The target was a diguanylate cyclase from Kineococcus.

Target sequence: MQDADYRRLVEDSPLATLLVHPTAGGWRTTWANTAAVELLAHPGLEQPAGVALSDLLHPDDLAGAVAVLDRGLTGDRTAFEWRFVRPDGTTVTVEVLMGPAGPLAAGDGTLGLACWDVSRHVARTRDLAHRATHDPLTGLPDRGLLEDRWVRARSRARRTGSVPVVAFCDVDGLKDLNDAHGHLAGDAALVRIAERLSGASRAEDTVARFGGDEFVVLAESAPDVEPQALAQRLREAVADVPVELPDGSTLRVSCSVGLVVDDPAASPAEVLARADRHMYEDKRRRRS

Starting minibinder sequence: MSEEEFRRLSERFARLYARFQEDQAEYEEVIGEIDDEEEQEMRESLRERFIELYDLYEELRRGR

Folding the sequences together gives this model.
């Protein structure tokens, strides 16, 4: 009498659930409802042998998940965030809650898992955080993210002796460019300068848009990196930059660069003021 | 458990799940427009609802 109602609730429930069981080779699934099969998309979930958890979970999450499952039920109702990898290589981020297996399992160490897809929430939070810390025109870190990374670089420098190098960069004549050729020409110049500075920098360095026409490079590479070599590399990257306009014509832009070694006893503003003075001296030399 | 008890709990589960879906839809409408503290509170409320659903689902499964 209740078998059809039970099947509807358990097997056709919109709450994605599965059972997992410990074996000598690790944890494996033994059952999954329709919602879980649709969520995880692994054809082995419908097979009697089930699927090894090592074949379902993102490799970086496996050890932590095994540790949680090996502990078993503790009375705490903590949900865990795991990434499952579908056979097509896509991932789904899931909130997982452990519970007893109920009457469907023989008390042989089998655990129930309820799964809630949170992929959209995680992706949106990541996208919003990125937009909040990056310049939308150039894609570079903004002033706020630069300042945060600078504080952390100083903390690392105290432990390692690796003193950061700071470059201050200004696009020459950006206002005149905008006045002569319009706002889109200035935007194109900023994008091209950003690309050149990034290309001349290492992955661990920070290139940031600090202001309207201003960029800062924070280099925290090895402590023996020669500041003058970095300054020369940056100057060469932005000395003569072609900018293609929408009408097919090409303009040439340049960026003035001033560089100093960070001084942790000084405020960031004082360090930037020194870099700005070196940049002004560079600008004067180029003008003659 | 009795047939009447099973039906009562099943109806409660259906109501709680509908409420969870509504709460999740509300969260998705406002994510990114509310501050981090408010977002964390809504996410935690959703998690608490999820726990209630699973506890009730387990009770229904055991009642067989």
């Amino acid at each position: 009498m209740q078998d059809a109602d039970y099947r509807r609730l358990v097997e056709d429930s919109p709450l994605a659930t599965l059972l997992v069981h410990p074996t000598a080779g690790g944890w494996r699934t033994t059952w999954a409802n329709t919602a879980a099969v649709e969520l995880l998309a692994h054809p082995g979930l419908e097979q009697p042998a089930g699927v090894a958890l090592s074949d379902l979970l993102h490799p970086d999450d496996l050890a932590g998940a095994v540790a949680v499952l090996d502990r078993g039920l503790t009375g705490d109702r903590t949900a865990f965030e795991w990434r499952f990898v579908r056979p097509d290589g896509t991932t789904v981020t899931v909130e997982v809650l452990m519970g007893p297996a109920g009457p469907l399992a023989a008390g042989d160490g089998t655990l129930g898992l309820a799964c809630w897809d949170v992929s959209r929430h995680v992706a949106r939070t990541r996208d919003l955080a990125h937009r909040a810390t990056h310049d939308p025109l150039t894609g570079l870190p903004d002033r706020g993210l630069l300042e945060d990374r600078w504080v952390r670089a100083r903390s690392r420098a105290r432990r390692t002796g690796s003193v950061p190098v700071v470059a201050f960069c200004d696009v020459d004549g950006l206002k005149d460019l905008n006045d002569a050729h319009g706002h889109l020409a200035g935007d194109a110049a900023l994008v091209r300068i950003a690309e050149r500075l990034s290309g001349a920098s290492r992955a661990e360095d920070t290139v940031a848009r600090f202001g309207g026409d201003e960029f800062v490079v924070l280099a925290e590479s090895a402590p023996d990196v020669e500041p003058q070599a970095l300054a020369q590399r940056l100057r060469e990257a932005v000395a003569d930059v072609p900018v293609e306009l929408p009408d097919g014509s090409t303009l040439r832009v340049s960026c003035s660069v001033g560089l100093v070694v960070d001084d942790p006893a000084a405020s960031p503003a004082e360090v930037l003021a020194r870099a700005d003075r070196h940049m002004y001296e560079d600008k004067r030399r180029r003008r003659s | 458990m009795s047939e009447e008890e099973f039906r009562r709990l099943s109806e409660r589960f259906a109501r709680l799940y509908a409420r969870f879906q509504e709460d999740q839809a509300e969260y998705e409408e406002v994510i990114g427009e509310i501050d981090d503290e408010e977002e964390q509170e809504m996410r935690e409320s959703l998690r608490e609802r999820f726990i209630e659903l699973y506890d009730l689902y387990e009770e229904l499964r055991r009642g067989r």

All structures and effects described here were predicted by computation, and none was tested in an experiment.

## Design 1: I31R and R43K

The I31R/R43K variant was predicted to bind less tightly than the starting binder, which remained the template, the best design so far. Binder I31 had rested against target H121 and R124, while binder R43 had formed salt bridges with target E81 and E95. The variant could not be placed reliably. An arginine beside target R124 may have been repelled, or the shorter lysine may have bridged the glutamates less well.

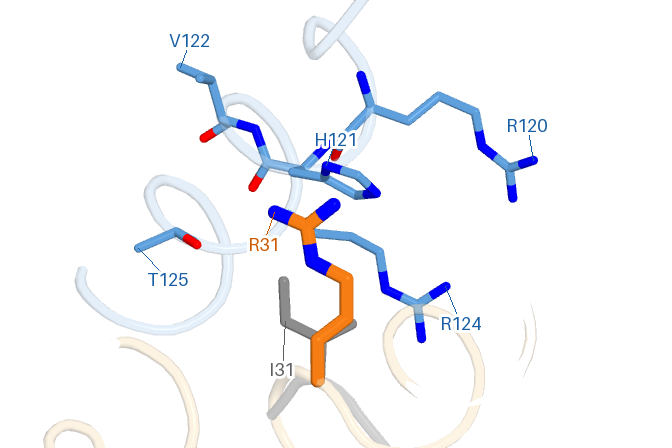
I31R laid onto the template's pose near target H121 and R124, with the old side chain gray, the new one orange and target residues blue. Here and below, any dashes link polar atoms that lie close in one sampled model; the text goes by what most predictions agree on, which may be fewer bonds.

## Design 2: Y27L and E28W

The predicted affinity of the Y27L/E28W variant came out behind the template's. Binder Y27 had leaned on target H121, and binder E28 had paired with target R120. The changes removed an aromatic ring at one site and swapped charge for bulk at the next, but without a dependable pose, neither could be singled out.

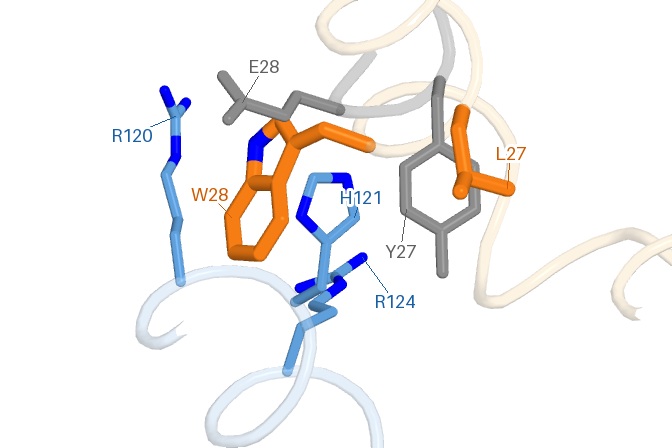
Y27L and E28W beside target R120, H121 and R124.

## Design 3: E28Y and R61V

Given E28Y and R61V, the binder was expected to bind about the same, and the template stayed. Binder Y28 replaced the salt bridge to target R120 with packing against target R120 and H121. Binder R61 had touched target V10 and hydrogen-bonded to the backbone of target P100, whereas valine met target Y6. New contacts may have offset the lost polar ones.

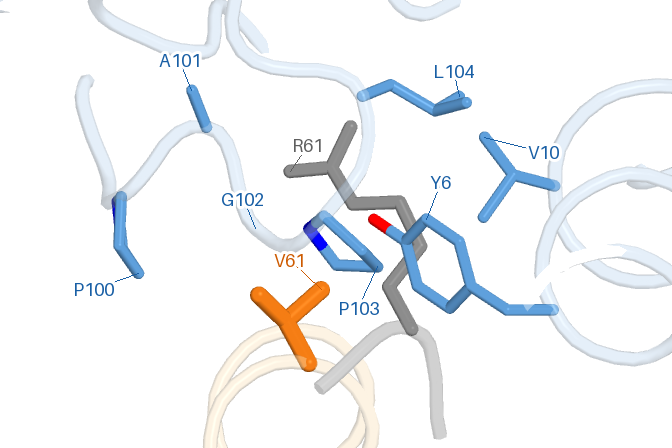
R61V among target Y6, V10, P100 and P103.

## Design 4: Y57T and L60V

In predicted binding, Y57T with L60V was neither a gain nor a loss, and the pair was not kept. Binder Y57 had contacted target V10, S13, L15 and T17, hydrogen-bonding to T17 and the V10 backbone. The smaller threonine reached only target L9 and V10. Binder V60 kept leucine's contact with target L9 and added D5. The tyrosine thus seemed replaceable, although a new salt bridge from binder E3 to target R8 may have compensated.

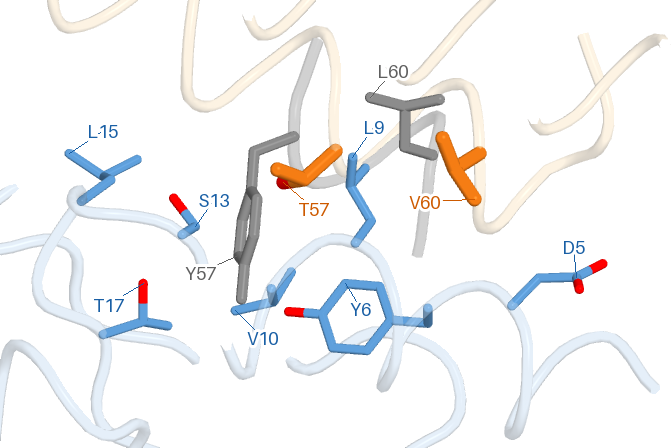
Y57T and L60V near target D5, L9, V10, L15 and T17.

## Design 5: Y17F and I31V

The Y17F/I31V variant's computed affinity was roughly maintained, leaving the template in place. Binder F17, lacking the hydroxyl, still lay against target P14 and also reached L15. Binder V31 retained target R124 but lost H121. Both changes preserved hydrophobic character, which probably explained the tolerance.

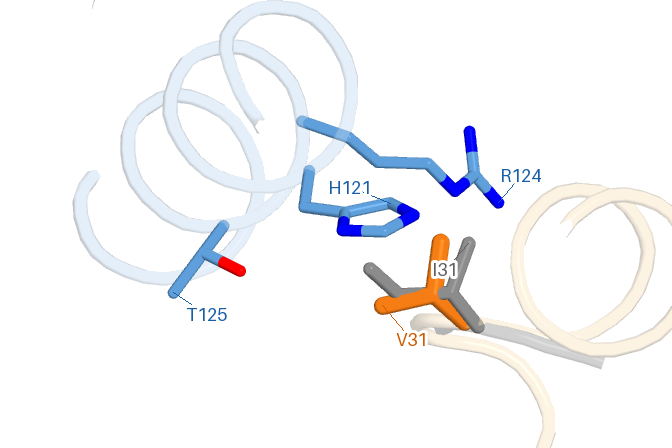
I31V next to target H121, R124 and T125.

## Design 6: E58Q and R61V

With E58Q and R61V, the binder ended up binding better in the prediction, and this design became the template. Binder Q58 touched target P100 as the glutamate had. Binder V61 gave up arginine's contacts with target V10 and P100 and settled against target P103, a nonpolar partner suited to valine. R61V had brought no gain alongside E28Y, which hinted at a role for E58Q, but neither change was tried alone.

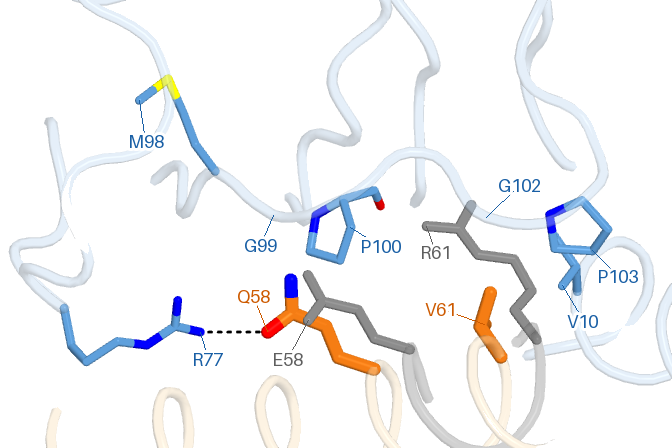
E58Q and R61V around target V10, P100 and P103.

## Design 7: F20Y and I31P

The modelled complex with the F20Y/I31P variant held together less tightly than the template's, so both changes were dropped. Binder F20 had sat against target W116, and binder I31 near target H121 and R124. No trustworthy pose emerged. Proline, which lacks a backbone amide hydrogen, may have disturbed the end of the binder's first helix, or the added hydroxyl may have fitted poorly beside target W116.

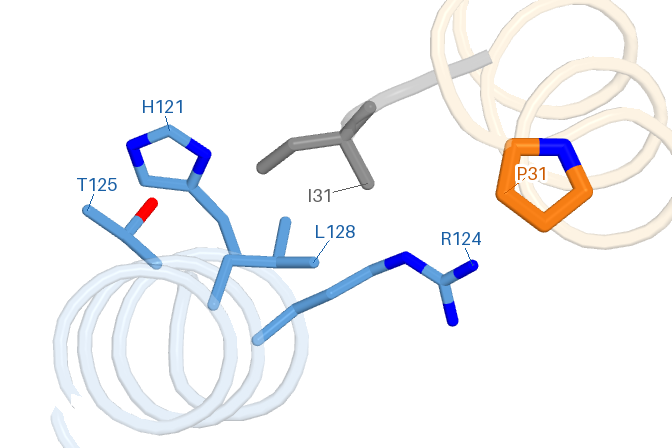
I31P laid onto the template's pose near target H121, R124 and L128.

## Design 8: F6R and E28I

Set against the template, the F6R/E28I variant came out about even in predicted affinity and was not adopted. Binder F6 had contacted target M1, Y6 and L9, of which arginine kept only M1. Binder I28 still touched target R120 without the salt bridge, while binder R43 gained one to target E81. Neither the ring nor the acid appeared essential.

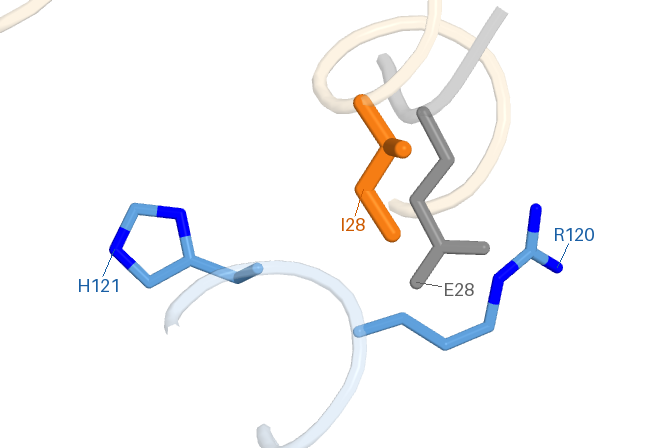
E28I facing target R120 and H121.

## Design 9: F20M and Y54E

Once given F20M and Y54E, the binder was expected to bind far worse, and the template stood. Binder Y54 had covered target L97, M98, G99 and A114 and hydrogen-bonded to the G99 backbone. The variant's placement was uncertain, but burying a carboxylate on that largely nonpolar surface would plausibly be costly. Losing the binder F20 ring beside target W116 may also have contributed.

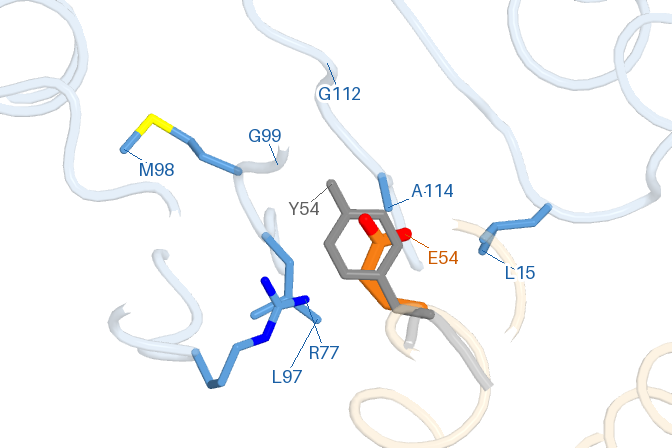
Y54E by target L97, M98, G99 and A114.

## Design 10: I51N and L60W

For predicted binding, I51N with L60W was a step backward from the template. Binder I51 and L60 had made hydrophobic contacts with target L97 and L9, respectively. Asparagine may have been too polar, or tryptophan too large, though no reliable structure was available to decide.

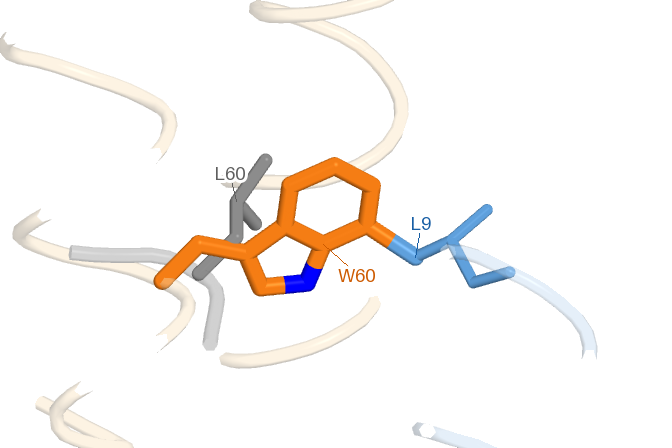
L60W beside target L9.

## Design 11: I51N and L60F

The I51N/L60F variant's computed affinity decreased, and the template was again retained. What became of the contacts with target L97 and L9 was unresolved. The shared I51N was a natural suspect, yet both designs also put an aromatic ring at binder position 60, where the smaller valine had been tolerated. Either explanation remained possible.

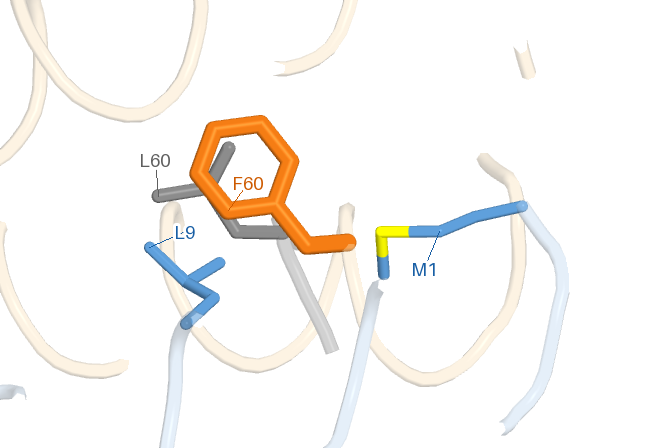
L60F near target M1 and L9.

## Design 12: G32Y and E39F

As for G32Y and E39F, the binder ended up with far better predicted binding, and both entered the template. Binder G32 had only grazed target L128, whereas tyrosine lay along target R124, D127 and L128 and hydrogen-bonded to D127. Binder E39 had scarcely reached target H121 and T125, whereas phenylalanine pressed against target H121 and R124.

Target R124 also gained a hydrogen bond to the binder's I34 backbone and a salt bridge to binder D36, although binder Y27 let go of target H121. Together, the rings probably filled underused space along this target helix, where histidine and the long arginine side chain offered good surfaces for aromatic packing.

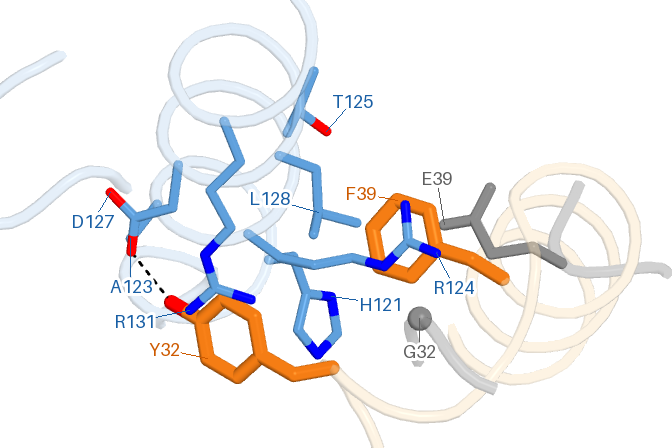
G32Y and E39F with target H121, R124, D127 and L128.

## Design 13: E28Y and D36E

The complex with the E28Y/D36E variant was predicted to be less tight than that of the new template, which was kept. Binder Y28 preserved the contact with target R120 and added packing and a hydrogen bond to target H121, which binder I31 no longer touched. Binder D36 had formed a salt bridge with target R124, but the longer glutamate met target L128 instead. Since E28Y had been tolerated earlier, the lost bridge seemed the likelier cause.

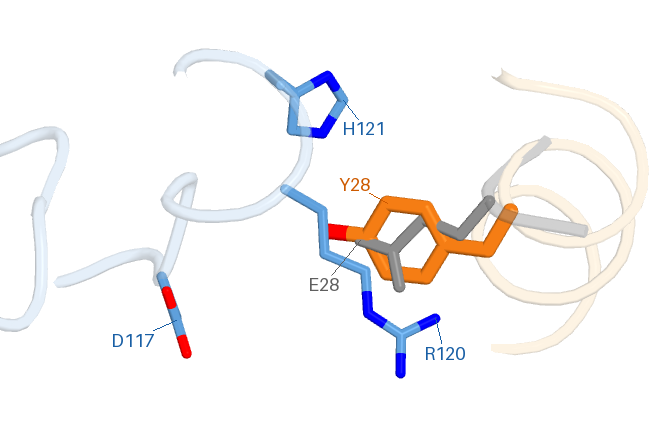
E28Y near target D117, R120 and H121.

## Design 14: Q24N and R64A

The modelled affinity of the Q24N/R64A variant came out about level with the template's, and neither change was carried forward. Binder Q24 had touched and hydrogen-bonded to target W116, while the shorter asparagine bonded to target H121. At the binder's tail, alanine met target Y6 in place of arginine's contacts with target M1. Each site apparently traded partners at little net cost.

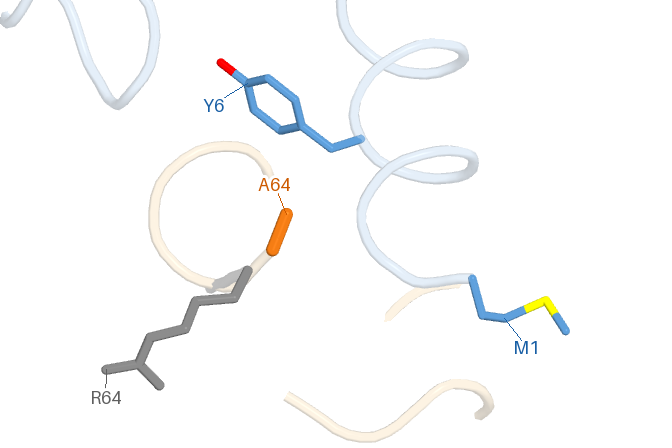
R64A with target M1 and Y6.

## Design 15: E28Y and E59R

A binder carrying E28Y and E59R was expected to bind much as before, so the template stayed. Binder Y28 again contacted target R120 and added a hydrogen bond to target H121. Binder position 59 made no lasting contact with either side chain. This suggested that E28Y was roughly neutral and strengthened the case against D36E in design 13.

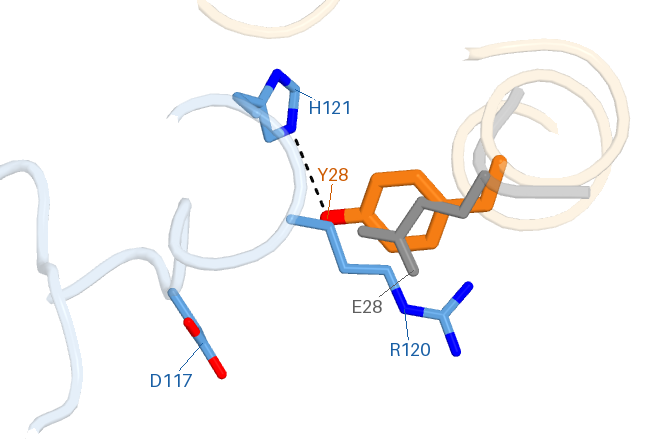
E28Y alongside target D117, R120 and H121.

## Design 16: Y32L and I51V

In terms of predicted binding, Y32L with I51V was a large step backward, and the pair was discarded. Binder L32 still met target R124 and D127 but lost tyrosine's hydrogen bond to D127 and its reach to L128. Binder V51 kept isoleucine's partners, target R77 and L97. The contacts therefore pointed to Y32L, although a cost from the smaller valine could not be excluded.

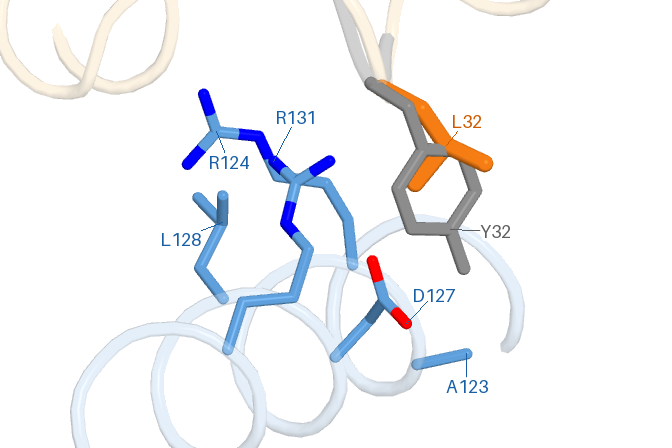
Y32L beside target R124, D127 and L128.

## What the predictions favored

The best binder overall was design 12, which carried G32Y, E39F, E58Q and R61V and was predicted to bind far better than the start.

Final sequence: MSEEEFRRLSERFARLYARFQEDQAEYEEVIYEIDDEEFQEMRESLRERFIELYDLYQELVRGR

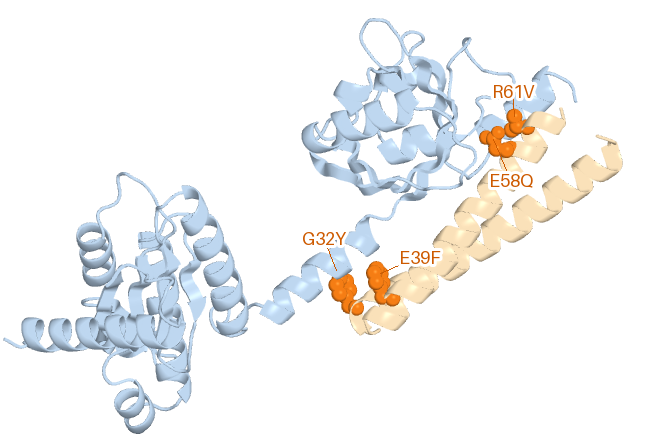
The final complex, with the target pale blue, the binder pale orange and side chains that differ from the start as orange spheres.

The predictions favored a hydrophobic center, with binder F20, L46, F50, I51 and Y54 covering the target surface formed by L15, L97, A114 and W116. Complementary charges bordered it: binder R43 and R47 by the target's E81 and E95 patch, and binder D55 by target R77. Support for binder L46, R47, F50 and D55 came from the modelled structure alone, since they were never changed.

The largest predicted gain came from tyrosine at binder position 32 together with phenylalanine at 39, facing the target helix from H121 to L128. Nearby, the predictions favored aspartate at binder position 36 and a branched aliphatic residue at 31. At the other end of the binder, glutamine at 58 and valine at 61 were favored as a pair. Binder positions 6, 17, 24, 28, 57, 59 and 64 each tolerated at least one alternative.

The binder changes to avoid, all inferred from paired changes, were an acid at 54, leucine at 32, a longer acid at 36, arginine or proline at 31, and asparagine at 51 combined with an aromatic residue at 60.